# Fitting a helical minibinder to NrdR

How does a small protein cover an oily surface ringed by charges? This site on the transcriptional repressor NrdR sets leucine, isoleucine and aromatic side chains among lysines, arginines and acids. A binder must bury the first group while leaving the second with water or partners.

Target sequence: MKCPYCSSPDSRVINSRPSDDGASIRRRRECLTCTRRFTTYERAQLEPLMVVKRSGVREAFNPDKLLRGLALASEKRPVEEAALRTFAYSFEDEVQGGEIPTEEIGRRAMTFLRPLDDVAYIRFASVYRDFDSLERFIEEIRGLKGHEDEAPKSDPA

The starting binder, with 72 residues in three helices: QSYRELFYEYFERRVRRRYRALKEALARDPGDELLAEVAEAFRELLNEKAPEFAEAFDDQYDRDELERKLAQ

A model of the two together, with the target as the first chain:
């Protein structure tokens, strides 16, 4: 632990105790070089879920960014913000192994929105899916009406 | 031109093309209530929320991919 006063890496722990919230360990330290005392906090760090971009670049998953996209897609629609938040923040708990393709994030979000609201679904899908043509885009919208009365279509989108 | 500006240009172009397709489909079938709702939602997106919507999704493509899509 680097001393905040003299930058020495050498210190000893004088005492330790859980912080008031129980989420960290508060440690009182003494620098072995300059003898000054300071306090440190030790917390568990969750390993972030890594998103793999189409280019192969890896970045940490950001649930607030996903939530913002879902909320914008659902604006003025009868979709509860709490449901969007629960979905966005539960994402890391559901994906084991630490990596997920960007395309899979979009696919799961579309699966989540599809039974909730047709307009929100299409608005979101307009970003995450490259439809082969504008005709395919229109066909996707018309296929949503069929889901209300019939079994899902067998053809992929 | 920054990555963010390239993405906004691509995103706006995509939404505008789809909005035009929605309006054309609605003109051929003016009683289609779902098409009408989606078209209004895209009109609002173009007029009011396109930058915010694009910002939420601006990390989907790398720069080279965006440049290729814009060249089309």

Every structure and binding effect here is predicted by computer rather than measured. Each variant mutates the best design so far, initially the starting binder, and is discarded unless we say it is kept.

## Helix 2 and its neighbours

Problem: Binder Phe53 rests against target Leu72, Ala73, Arg123 and Val127, while binder Lys69 pairs with target Asp130. Determine whether predicted binding rises after F53W and K69R.

Solution: No, it stays flat. Tryptophan meets the same partners, suggesting that the larger ring adds little. Arginine keeps the salt bridge but approaches the like charge of target Arg54.

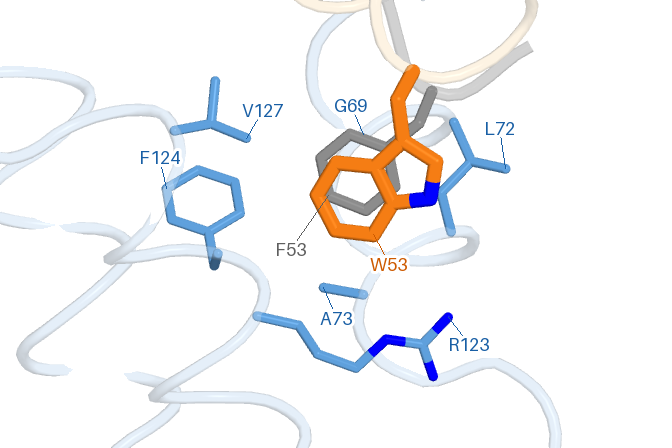
F53W, with the old side chain gray, the new one orange, and target residues including Leu72, Arg123 and Val127 blue. Each close-up shows one of several predicted models, with close polar atoms joined by dashes; only those that persist from model to model count as bonds in the text.

Problem: Binder Glu52 lies against target Leu72, and binder Glu55 grazes target Lys65. Say whether E52R with E55L hurts or helps modelled binding.

Solution: Neither. Both replacements only brush those partners, so these positions probably contribute little.

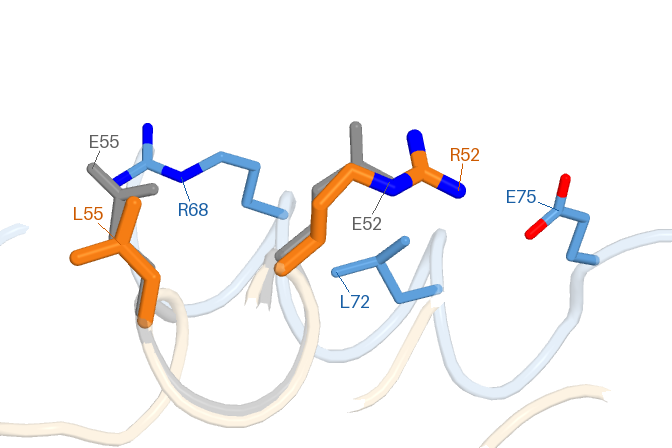
E52R and E55L beside target Arg68, Leu72 and Glu75.

Problem: Binder Leu34 nestles among target Asp118, Ile141 and Lys145, and binder Lys49 pairs with target Glu75. Do L34Y and K49H compromise predicted binding?

Solution: Yes, severely. No reliable bound structure emerges. Tyrosine may be too bulky here, but we cannot separate the two mutations.

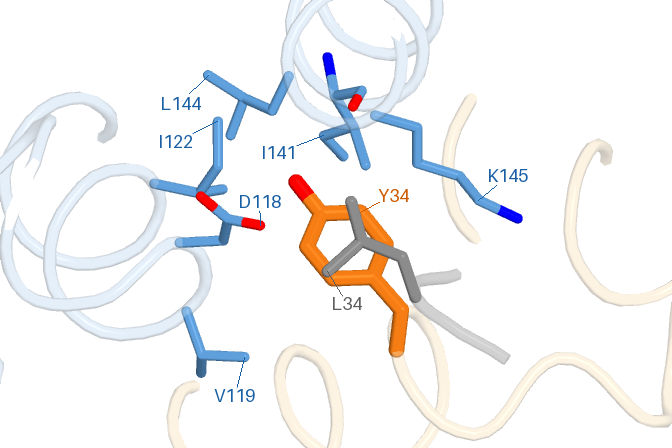
L34Y laid onto the earlier pose, near target Asp118, Ile141 and Lys145.

Problem: Binder Ala21, on helix 1, touches target Leu134, and binder Leu35 touches target Ile141. Determine whether computed binding rises after A21E and L35Y.

Solution: No, it falls sharply, and the binder cannot be placed with confidence. A charge against leucine, a crowded ring, or both could be responsible.

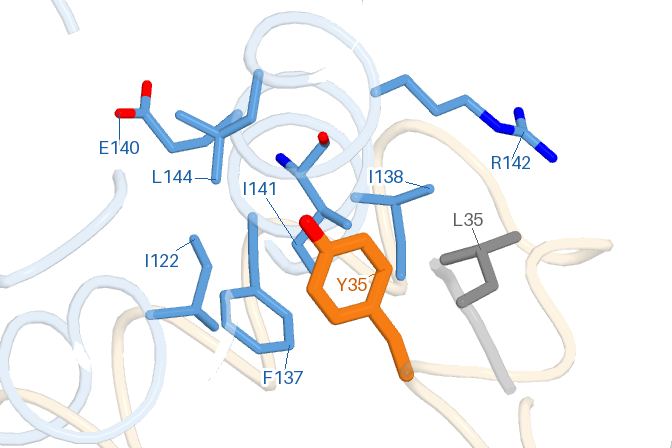
L35Y laid onto the earlier pose, near target Phe137, Ile138 and Ile141.

Problem: Binder Glu44 pairs with target Lys76, and binder Phe57 contacts target Gly69, Phe124, Val127 and Tyr128. Say whether E44K with F57L hurts or helps predicted binding.

Solution: It hurts. Lysine now faces lysine, and leucine falls short of target Gly69. Repulsion and looser packing are both plausible causes.

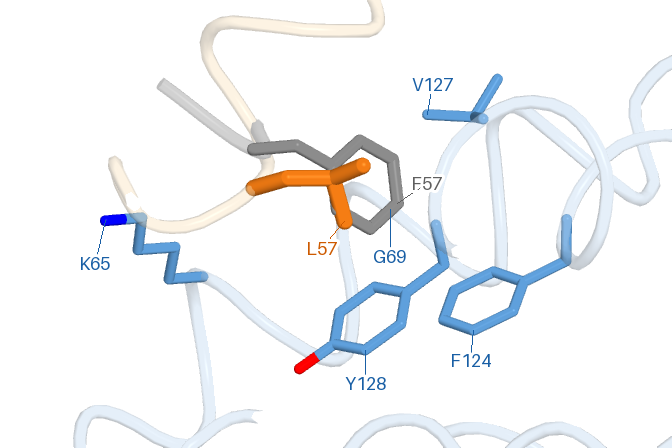
F57L among target Gly69, Phe124, Val127 and Tyr128.

## The loop after helix 2 and the helical faces

Problem: In the loop, binder Gln60 leans on target Tyr128. Does Q60V compromise modelled binding?

Solution: No, it is an improvement, and we keep it. Valine touches both target Val127 and Tyr128, and binder Asp62 gains a hydrogen bond to target Ser55. A compact nonpolar group probably suits this patch better than an amide.

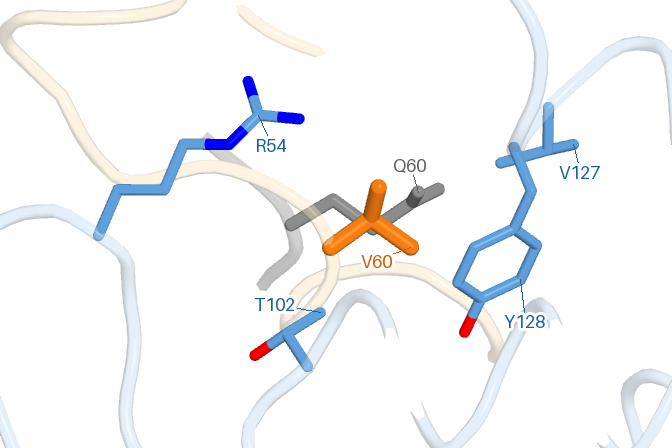
Q60V beside target Val127 and Tyr128.

Problem: On helix 1, binder Arg18 hydrogen-bonds to the target backbone at Ser126 and Arg129 and lies against target Phe131 and Phe137. Determine whether predicted binding rises after R18V.

Solution: No, it falls. Of those partners, valine retains only Phe137. It may be too short, or too poor a helix former, to repay the lost bonds.

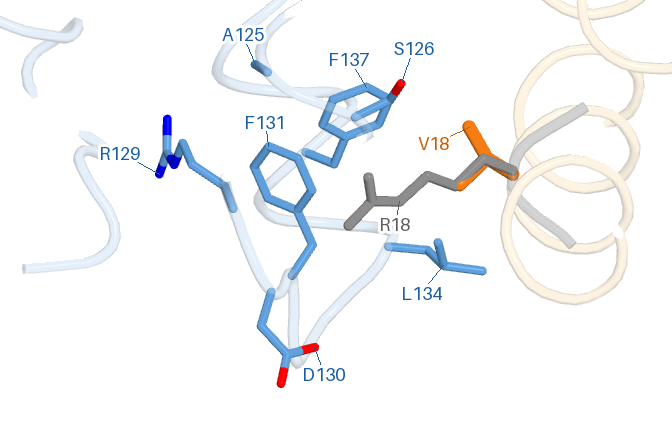
R18V near target Ser126, Arg129, Phe131 and Phe137.

Problem: Midway along helix 2, binder Phe42 covers target Ile122, Ser126 and Phe137, while binder Phe53 occupies its patch around target Leu72. Say whether F42N with F53W hurts or helps computed binding.

Solution: It hurts. Asparagine finds no lasting partner, whereas tryptophan preserves its position's contacts. Since F53W appears tolerated alongside K69R, losing the ring at 42 is the likelier cause.

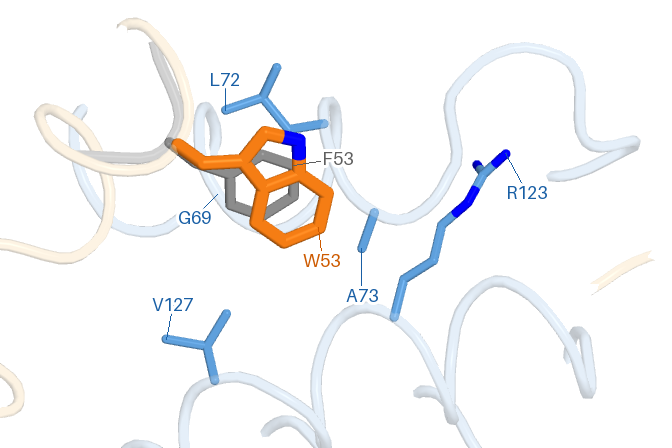
F53W against target Leu72, Ala73, Arg123 and Val127.

Problem: Near the end of helix 2, binder Ala56 sits against target Arg68. Does A56L compromise predicted binding?

Solution: Yes, it does. Leucine additionally reaches target Leu72, but binder Asp62 loses its hydrogen bond to target Ser55. The extra bulk may shift the adjoining loop.

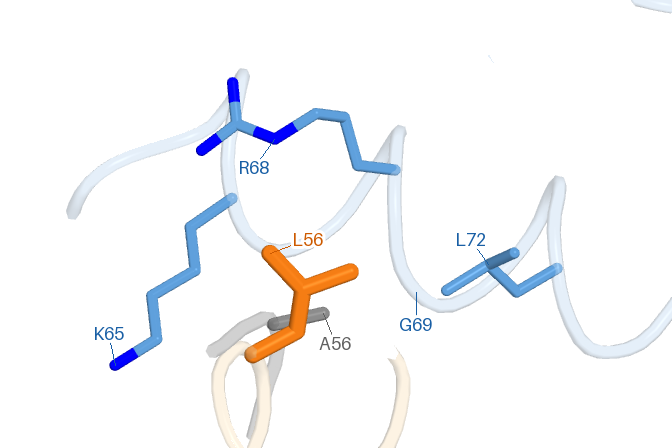
A56L beside target Arg68 and Leu72.

Problem: Binder Leu34 contacts target Asp118, Ile141 and Lys145, while binder Glu55 skims target Lys65 and Arg68. Determine whether modelled binding rises after L34R and E55D.

Solution: No, it falls steeply, leaving no trustworthy complex. Both variants that replace Leu34 fare badly, suggesting a need for leucine's shape and oiliness, although neither changes it alone.

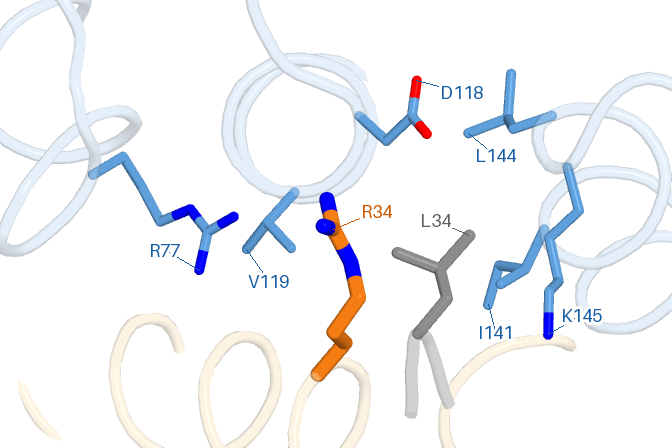
L34R laid onto the earlier pose, near target Asp118, Ile141 and Lys145.

## Helix 1 and the middle of helix 2

Problem: Binder Val15 has no consistent target contact, and binder Lys49 forms a salt bridge with target Glu75. Say whether V15L with K49S hurts or helps predicted binding.

Solution: It helps, and both mutations stay. Leucine just reaches target Ser126, and serine grazes target Glu75. Elsewhere, binder Leu35 gains contact with target Ile138. The helices may settle better, but neither mutation can claim the credit alone.

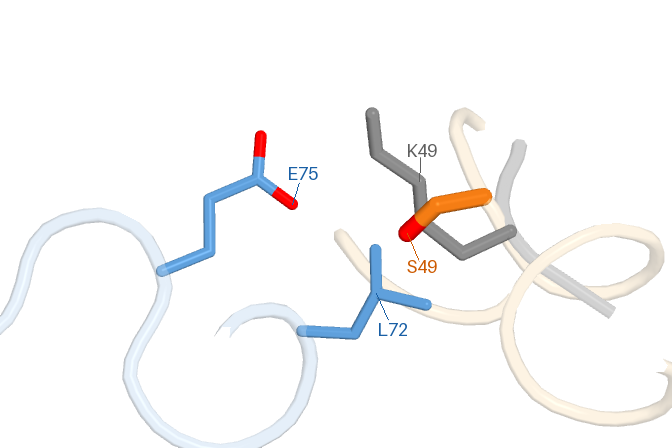
K49S near target Leu72 and Glu75.

Problem: Binder Ala41 abuts target Arg123. Does A41K compromise computed binding relative to the best design so far?

Solution: Yes, greatly. Lysine adds contact with target Val119, but the salt bridge from binder Glu48 to target Lys76 disappears, among other contacts. A long cation probably fits poorly in this close, positively charged space.

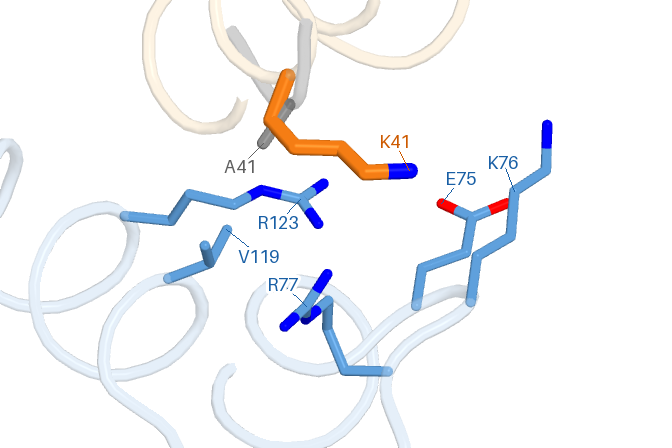
A41K among target Lys76, Val119 and Arg123.

Problem: Binder Arg14 hydrogen-bonds to the target backbone at Ser126, Val127 and Arg129 and pairs with target Asp130. Determine whether predicted binding rises after R14E.

Solution: No, it stays about level. Yet glutamate holds no steady contact, and binder Arg18 also loses its bonds to the target backbone. The contacts do not explain this tolerance.

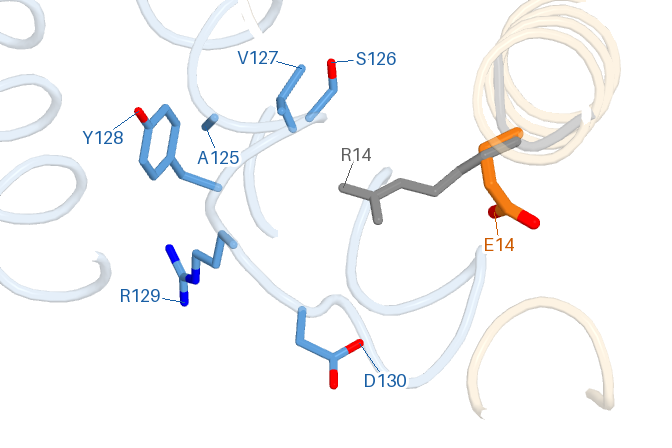
R14E near target Ser126, Val127, Arg129 and Asp130.

Problem: Binder Arg18 still bonds to the target backbone and touches target Phe131 and Phe137, and binder Glu44 pairs with target Lys76. Say whether R18L with E44D hurts or helps modelled binding.

Solution: It helps, so we carry both forward. Leucine rests on target Phe137, and aspartate preserves the salt bridge. Why might leucine differ from valine, which meets the same ring? Perhaps through longer reach and a greater liking for helices, though E44D and the intervening mutations cloud the comparison.

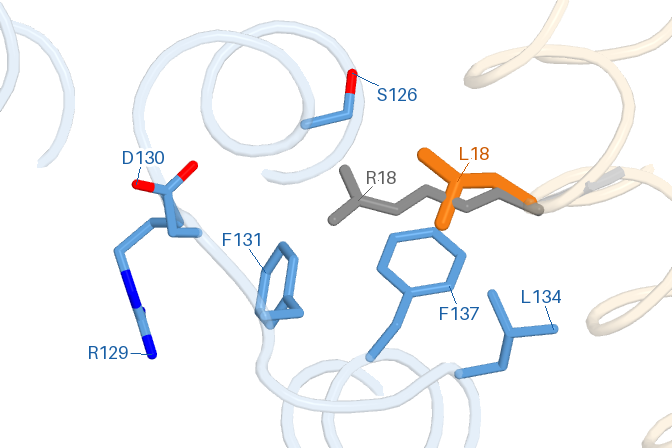
R18L beside target Phe131, Leu134 and Phe137.

## Around the rim

Problem: Binder Asp59 pairs with target Lys65, makes a backbone hydrogen bond with target Lys53 and lies near target Glu59. Does D59G compromise predicted binding?

Solution: No, it roughly matches the best design so far. Glycine merely brushes target Lys53. Relief from acid-acid repulsion may offset the lost attractions.

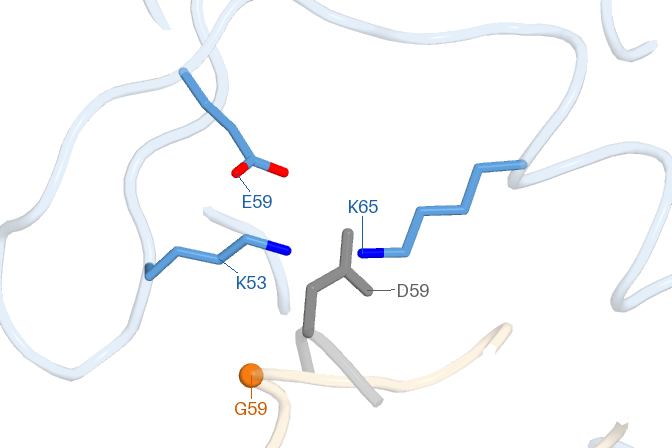
D59G near target Lys53, Glu59 and Lys65.

Problem: Early in helix 2, binder Glu37 forms a salt bridge with target Arg77. Determine whether computed binding rises after E37Q.

Solution: No, it stays flat. Glutamine lightly touches target Arg77 and Val119. The bridge is probably worth little, as is common where water competes.

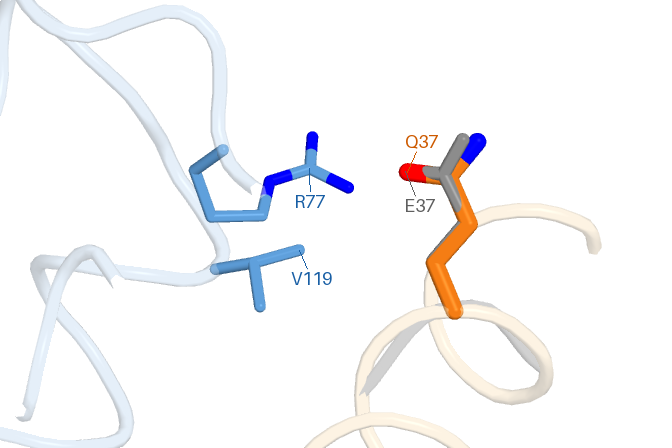
E37Q beside target Arg77 and Val119.

Problem: Binder Ala56 still sits against target Arg68. Say whether A56D hurts or helps predicted binding.

Solution: It hurts badly. Aspartate does pair with that arginine, but binder Glu55 loses its own bridge to it, and binder Glu52 leaves target Leu72. Together with A56L, this suggests room for only a small side chain.

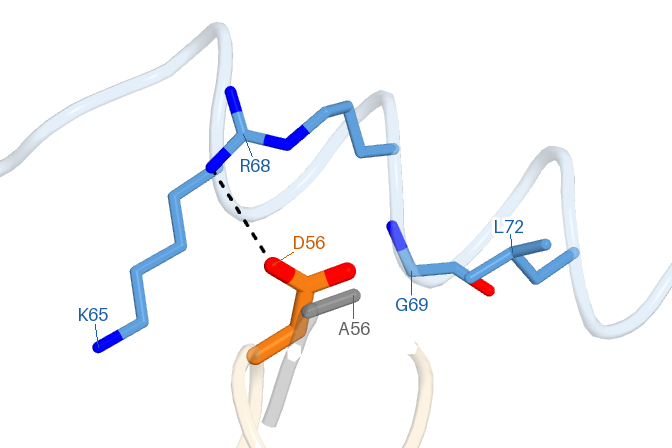
A56D among target Lys65, Arg68 and Leu72.

Problem: On helix 1, binder Phe11 presses against target Val127. Does F11L compromise modelled binding?

Solution: No, it improves it, and we keep the mutation. Leucine scarcely reaches that valine, while binder Ala41 gains a backbone hydrogen bond to target Arg123. The smaller residue may let the binder seat differently, but its own contacts offer no clear explanation.

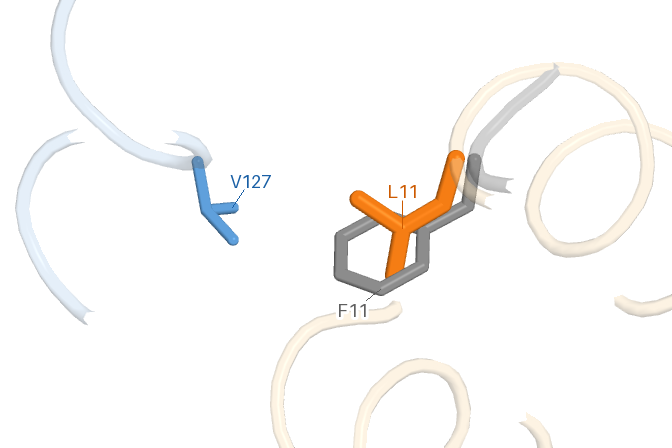
F11L beside target Val127.

## The whole interface

The overall best design carries F11L, V15L, R18L, E44D, K49S and Q60V. It is predicted to bind far better than the start, with a confidently modelled interface.

Its sequence: QSYRELFYEYLERRLRRLYRALKEALARDPGDELLAEVAEAFRDLLNESAPEFAEAFDDVYDRDELERKLAQ

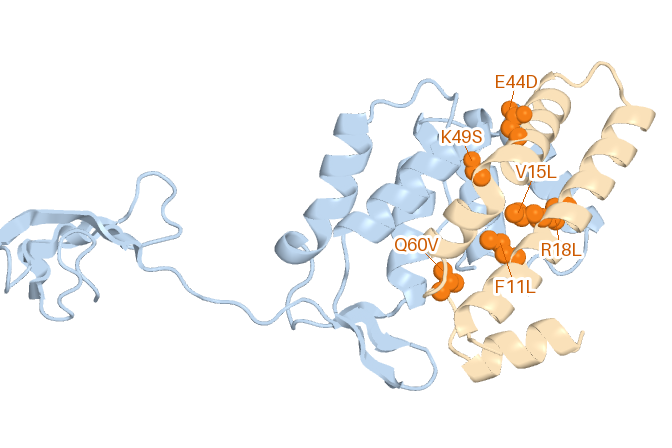
The final complex, with the target pale blue, the binder pale orange and side chains that differ from the start as orange spheres.

So what does NrdR want? The predictions favor a nonpolar stripe along binder helix 2: Leu34 and Leu35 on target Ile141, Phe42 on target Ile122 and Phe137, and aromatic rings at 53 and 57 around target Val127. Much of that evidence comes from paired mutations. They also favor leucines at binder positions 11, 15 and 18, valine at 60, serine at 49 and an acid at 44 facing target Lys76.

Salt bridges from binder positions 14, 37 and 59 appear individually dispensable. The predictions argue against valine at 18, against tyrosine or arginine at 34, and against enlarging the alanines at 41 and 56, even when a new contact or an opposite charge lies within reach.